Researcher: The target is a bacterial peptidyl-prolyl cis-trans isomerase: MTALKLEDTQVGTGPEAITGDTVEVHYIGRLADGKQFDTSCDRGQPFSFRLGAGQVIPGWDSGIVGMKVGGKRRLFIPANLAYGAASPSPDIPANSPLIFDVELLKVTKP

The starting design is a 73-residue minibinder: MKTPKELFLEAYEVFKEEGKVYLSEEIIEKFKDVDVEKFIKKIWKELKDEFKKDQERFLTFMRKFMEKIKKIQ

Predicted structure:
């Protein structure tokens, strides 16, 4: 996996997320072998961030742009657009590509 | 006098608002001789449950903080 790959599993009908918007998502994050390392769903609370602001990994900031509310997208993220060689968590080995399933729940314009 | 952990957490609060890691003069001085990879692993072990609801942002910050510290060492 050498480049960001996007797969829309459901195209949304609501507002489109663009750089600068605040978005709320549910997500499931997995290692390349399918092992889950994180999810917002178990917490019952959507994850909120400003798209394109560097608050999340680059693969999210690039890969969530263009989703519409109600949409679901799978992101295949190479390690250099994720946590890279110096992973801060033992649950994510160094140089791990990641797979995220993202559901866009809400877009708030600036 | 603030500990390395306290300084790290202050930088995280700014990161949550701005998406950027700012290294204060105090951070630069405290971390110039610190093995930042070892520090980050210790912090993750201590704080992962506390930041579980914001885990993706916290992991992103830790990666960025570590990278910035390595650049000044």
């Amino acid at each position: 996996m050498t480049a960001l790959k996007l797969e829309d599993t459901q195209v949304g009908t609501g507002p489109e997320a663009i750089t600068g918007d605040t978005v709320e998502v549910h997500y499931i994050g997995r290692l390349a072998d399918g092992k889950q390392f994180d999810t917002s769903c178990d917490r019952g609370q959507p994850f909120s961030f400003r798209l394109g602001a560097g608050q999340v990994i680059p693969g999210w900031d690039s890969g969530i742009v263009g989703m519409k509310v109600g949409g679901k997208r799978r992101l295949f993220i190479p390690a250099n657009l994720a946590y890279g060689a110096a992973s801060p968590s033992p649950d994510i080995p160094a140089n791990s590509p990641l797979i995220f399933d993202v559901e866009l729940l809400k877009v708030t314009k600036p | 006098m603030k500990t390395p952990k306290e300084l790290f957490l202050e930088a995280y609060e700014v990161f949550k608002e701005e998406g950027k890691v700012y290294l204060s003069e105090e951070i630069i001085e405290k971390f110039k001789d610190v093995d930042v990879e070892k520090f980050i692993k210790k912090i993750w072990k201590e704080l992962k449950d506390e930041f579980k609801k914001d885990q993706e942002r916290f992991l992103t910050f830790m990666r960025k903080f570590m990278e910035k510290i390595k650049k000044i060492q």

Where does it sit?

Modeller: Its fourth helix lies across the target's aromatic residues Y27, F47, W60 and Y83, near D38 and R43. On one side is the target's G54–I57 loop, on the other its proline-rich A86–I92 loop. All structures and binding effects here are computed estimates, not measurements.

Researcher: The starting design is our template. Binder F15 rests on target G54 and Q55, and binder L59 on target Y83 and P88. What does F15Y/L59F do to binding?

Modeller: Predicted binding suffers badly, so the template stays. The variant has no reliable placement on the target. Both side chains grow and may crowd the interface, but neither can be blamed individually.

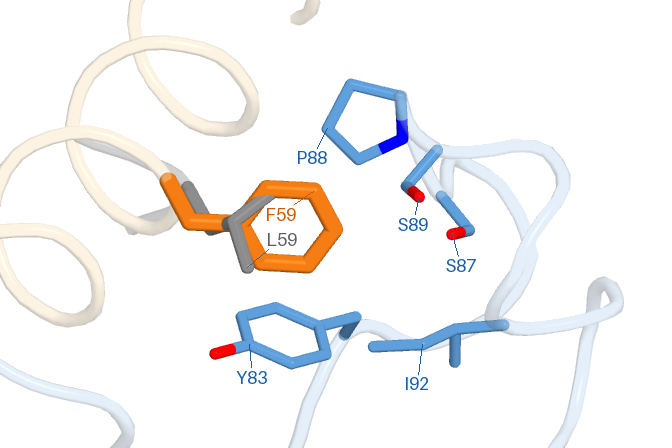
L59F near target Y83, P88 and I92, with the old side chain gray, the new one orange and target residues blue. In every panel, a dashed line is a polar contact in that particular model; the text goes by what most predictions agree on, which may be fewer bonds.

Researcher: Binder G19 grazes target A53, G54 and Q55, while binder R63 hydrogen-bonds to the target's A82 backbone and leans on Y83. Would G19A/R63D bind better or worse?

Modeller: Much worse in the prediction, again without a trustworthy pose. Losing a flexible loop glycine or reversing a charge could each be responsible.

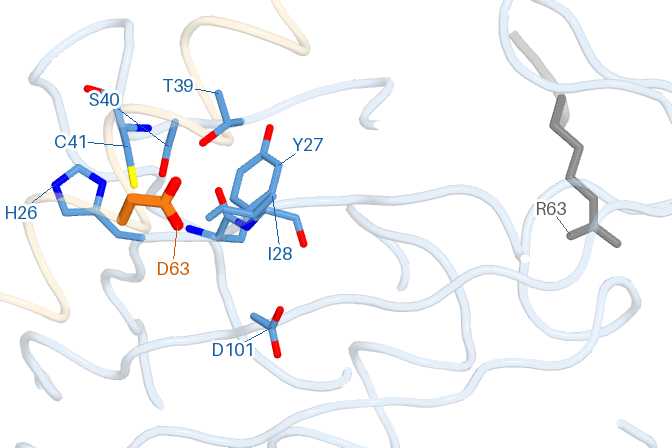
R63D, with the variant superposed on the earlier design's pose, and target residues including Y27, T39 and D101.

Researcher: Binder K53 lies against target R43. Could K53N/R63S, which also changes that arginine beside target Y83, weaken the interaction?

Modeller: Unlikely; it is predicted to strengthen it greatly, and this becomes the template. Binder N53 touches and hydrogen-bonds to target Q45, and binder S63 sits against target Y83 and bonds to its backbone. Removing a positive charge beside R43 may help, as may a compact hydrogen-bond donor at 63, but their shares can't be separated.

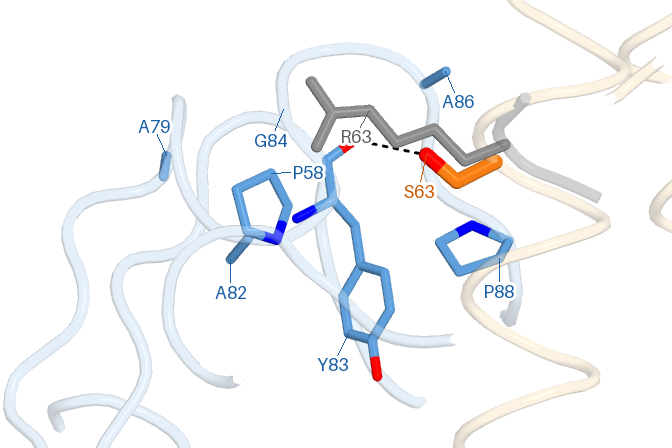
R63S beside target A82, Y83, A86 and P88.

Researcher: Binder K64 hydrogen-bonds to the backbone of target G54. Which way does K64R shift affinity?

Modeller: Downward, in the model. Arginine keeps that bond and adds another to the target's V56 backbone, but binder F15 loses contact with G54. Perhaps the broader group disturbs neighbouring packing. We keep lysine.

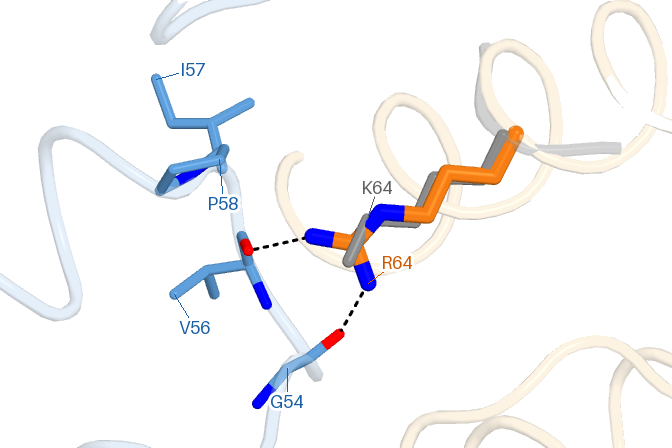
K64R beside target G54, V56, I57 and P58.

Researcher: Binder W44, in the third helix, covers target S89 and P90. With W44Y, should we expect an improvement?

Modeller: No, expect a decline. Tyrosine touches the same residues, so the contacts alone don't explain it. Prolines stack well on aromatic faces, and tryptophan's larger face probably covers P90 better.

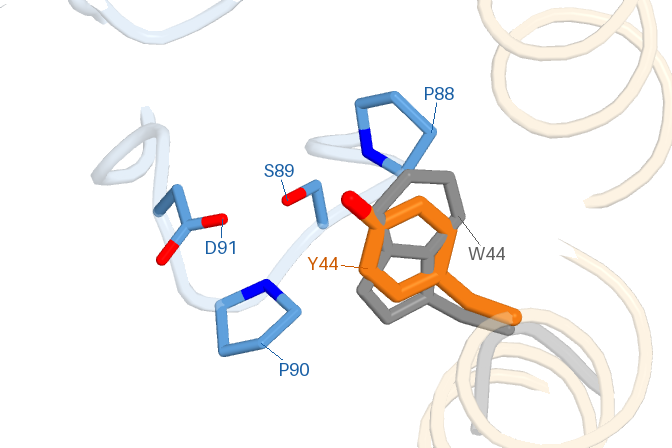
W44Y against the target loop from P88 to D91.

Researcher: Binder E56, early in the fourth helix, touches target F47 and W60 and hydrogen-bonds to Y83, but lies near the similarly charged D38. What is the effect of E56L?

Modeller: Predicted binding is essentially unaltered, and the template stands. Leucine nestles against target F47, V56, W60 and F100 and removes the charge conflict. However, the Y83 bond goes, as does binder K64's bond to target G54. The gains and losses plausibly cancel.

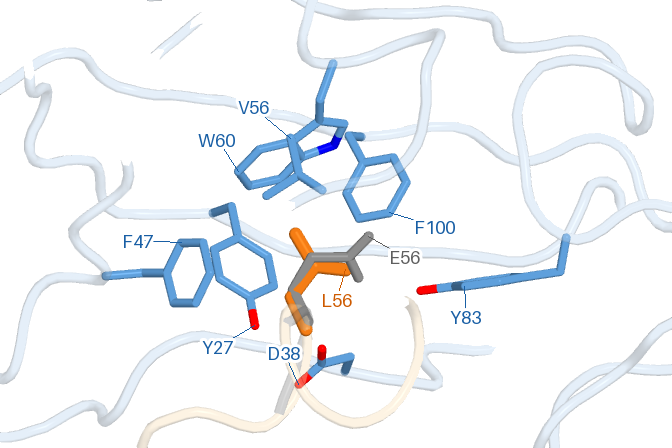
E56L among target D38, F47, W60, Y83 and F100.

Researcher: Binder R57 lies on target F47 and hydrogen-bonds to target Q55 and the S48 backbone. Is R57V a better or worse binder to order?

Modeller: Worse; modelled binding drops sharply. Valine still touches F47 but makes neither hydrogen bond. The position seems to need arginine's reach and polar tip as well as its packing.

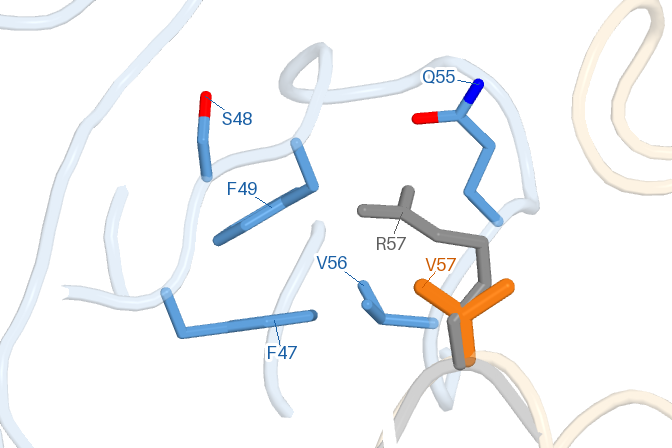
R57V beside target F47, S48 and Q55.

Researcher: Back to binder E56, with its bond to target Y83. Could E56D weaken the interaction?

Modeller: Yes, it likely weakens it a great deal. Aspartate still touches target F47 and W60 and stays near D38, but no longer bonds to Y83. Binder K64's bond to target G54 also goes. I infer that it pays for a charge among aromatic rings without glutamate's compensating bond.

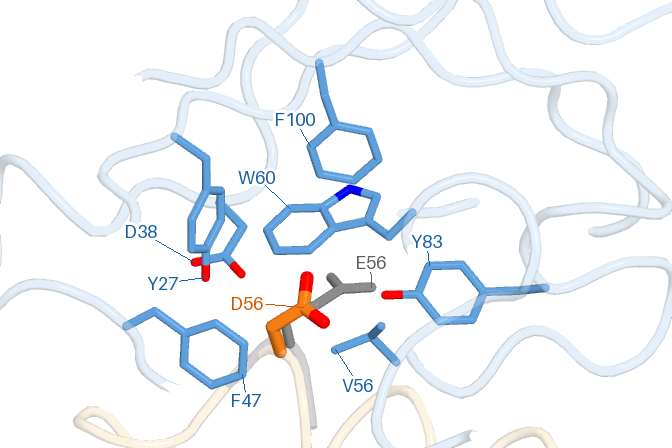
E56D among target D38, F47, W60 and Y83.

Researcher: In the loop before the fourth helix, binder K52 touches target R43 and bonds to it through the backbone, and binder D54 just brushes target F47. Where does K52R/D54V take affinity?

Modeller: Steeply downward, by prediction. R52 keeps the R43 contacts and V54 settles on F47, but binder R57 loses its bond to target Q55. Aspartate often caps the start of a helix, which valine cannot do, so the local shape may suffer. The pair leaves the cause uncertain.

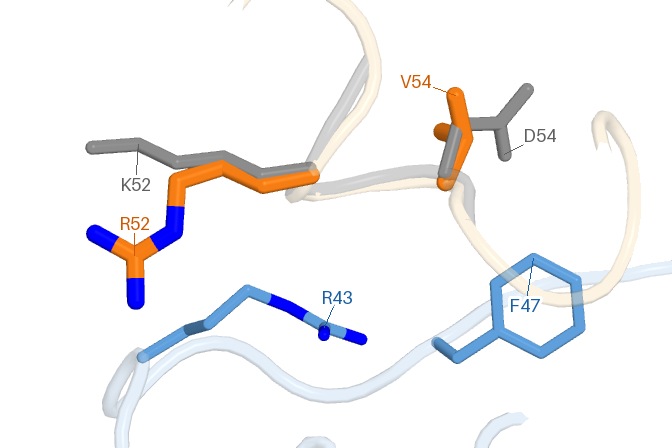
K52R/D54V beside target R43 and F47.

Researcher: The binder's own Q55 touches and hydrogen-bonds to target D38. Should Q55A improve the design?

Modeller: No, a decline is expected. Alanine only skims target Y27 and D38. Binder N53 trades its bond with target Q45 for one with R43, and binder S63 loses hold of target Y83. Glutamine's amide suits the acidic D38 and may help position the helix, so it stays.

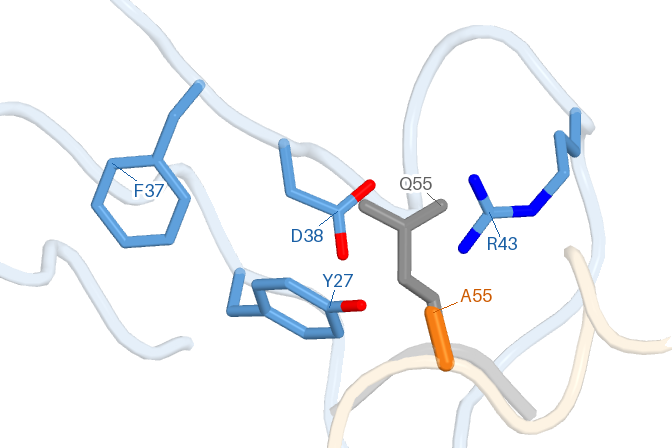
Binder Q55A near target Y27, F37, D38 and R43.

Researcher: Binder N53 rests on target Q45 and hydrogen-bonds to it. How does N53W affect binding?

Modeller: Unfavourably, in the model. Tryptophan spreads over target R43 and Q45 but gives up the hydrogen bond. This polar edge apparently rewards a polar partner more than extra bulk.

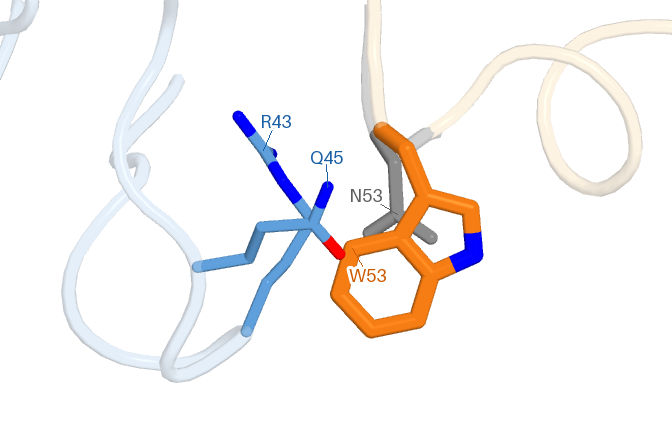
N53W beside target R43 and Q45.

Researcher: Binder L59 now fits against target Y83, P88 and I92. Does L59V bind better or worse than the template?

Modeller: Far worse, as computed. Valine keeps Y83 and P88 but falls short of I92, and binder K64's bond to target G54 is lost. Shorter and less suited to a helix, valine probably fills this hydrophobic corner poorly.

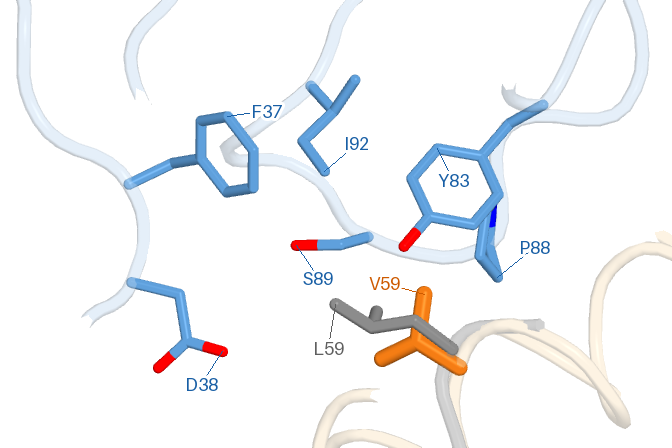
L59V near target Y83, P88 and I92.

Researcher: Take binder N53, bonded to target Q45, and binder R57, bonded to target S48 and Q55. Could N53S/R57H weaken the interaction?

Modeller: Yes, a large weakening is predicted. Serine hardly reaches target R43 and F47, and histidine touches target F47 and Q55 without hydrogen-bonding. Both positions lose their polar links, and either could account for the drop.

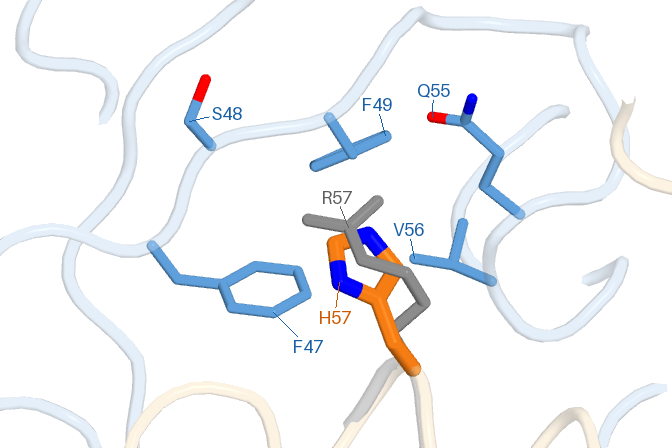
R57H beside target F47, S48 and Q55.

Researcher: What about changing only binder R57, where it lies on target F47? Predict the direction for R57W.

Modeller: Affinity likely falls a long way. Tryptophan contacts target F47, F49 and Q55 and even keeps a bond to the S48 backbone. Yet the position's bond to target Q55 goes, as do binder K16's backbone bond to that residue and binder N53's contacts with target Q45. Valine, histidine and tryptophan all lack that Q55 bond, which suggests it matters.

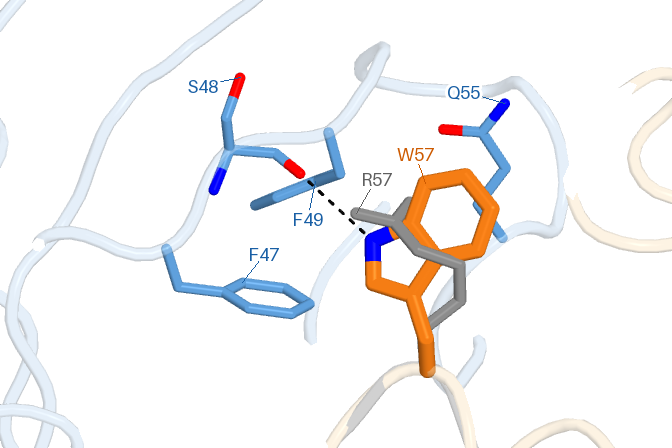
R57W beside target F47, S48, F49 and Q55.

Researcher: Binder E56 still sits on target F47 and W60, bonded to Y83 and close to D38. If we introduce E56P, should we expect an improvement?

Modeller: Yes, improvement is expected, and this becomes the template. Proline fits against target Y27, F47 and W60 with no charge to oppose D38. Binder N53 gains a bond to target R43, and binder S63 packs against target P88 instead of Y83. Since leucine also removed the charge and only broke even, shape probably matters too. Proline is well tolerated in a helix's first turn, and this enzyme family naturally recognises it.

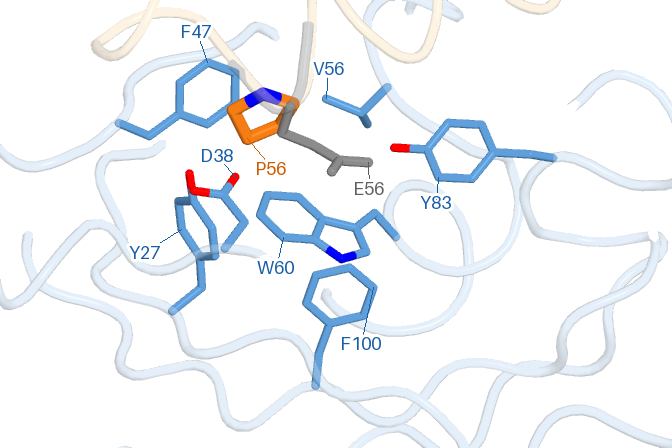
E56P among target Y27, D38, F47 and W60.

Researcher: On this template, binder D54 brushes target F47 and binder L59 contacts target Y83 and P88. Characterise D54I/L59V.

Modeller: Predicted binding suffers heavily, so neither substitution is kept. V59 retains both contacts and I54 only grazes target D38, while binder K52 and N53 lose their links to target R43. L59V was already very costly alone on the previous template, so D54I's share is unclear.

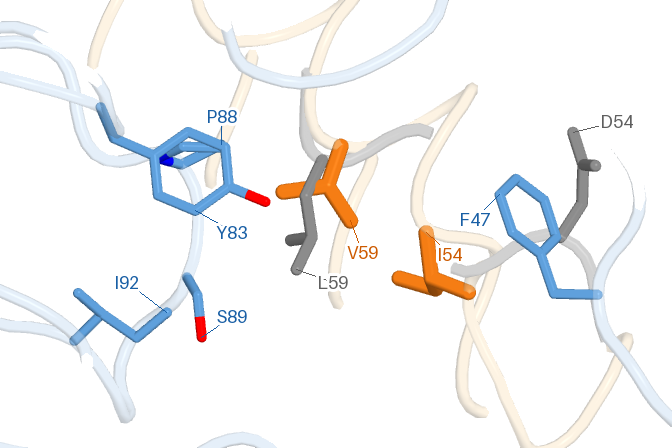
D54I/L59V near target F47, Y83, P88 and I92.

Researcher: Which design is best overall?

Modeller: The one carrying K53N/E56P/R63S, which has a confidently modelled interface and is predicted to bind far better than the start: MKTPKELFLEAYEVFKEEGKVYLSEEIIEKFKDVDVEKFIKKIWKELKDEFKNDQPRFLTFMSKFMEKIKKIQ

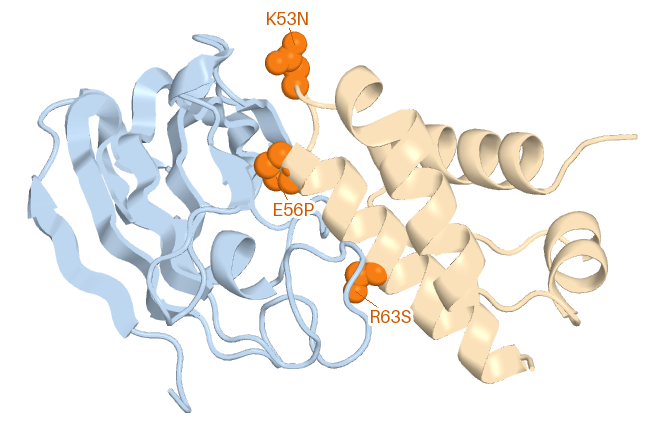
The final complex, with the target pale blue, the binder pale orange and side chains that differ from the start as orange spheres.

Researcher: So what does this target want from a binder?

Modeller: The predictions favor a compact, uncharged ring at binder position 56, with proline in the pocket of target Y27, F47 and W60. Around it they favor polar partners on the binder: R57 for target S48 and Q55, Q55 for target D38, and K64 for the target's G54 backbone. Against the target's Y83 and proline-rich loop, they favor leucine at 59 and tryptophan at 44. Asparagine at 53, by target R43 and Q45, and serine at 63, bonded to the target backbone, are favored as a pair.

They argue against aspartate at 56, replacing R57, shrinking W44, Q55 or L59, and enlarging N53 or K64. Hydrophobic residues at 54 also fared badly, though only alongside other substitutions. Extra contacts at one position are not enough when neighbouring ones are lost.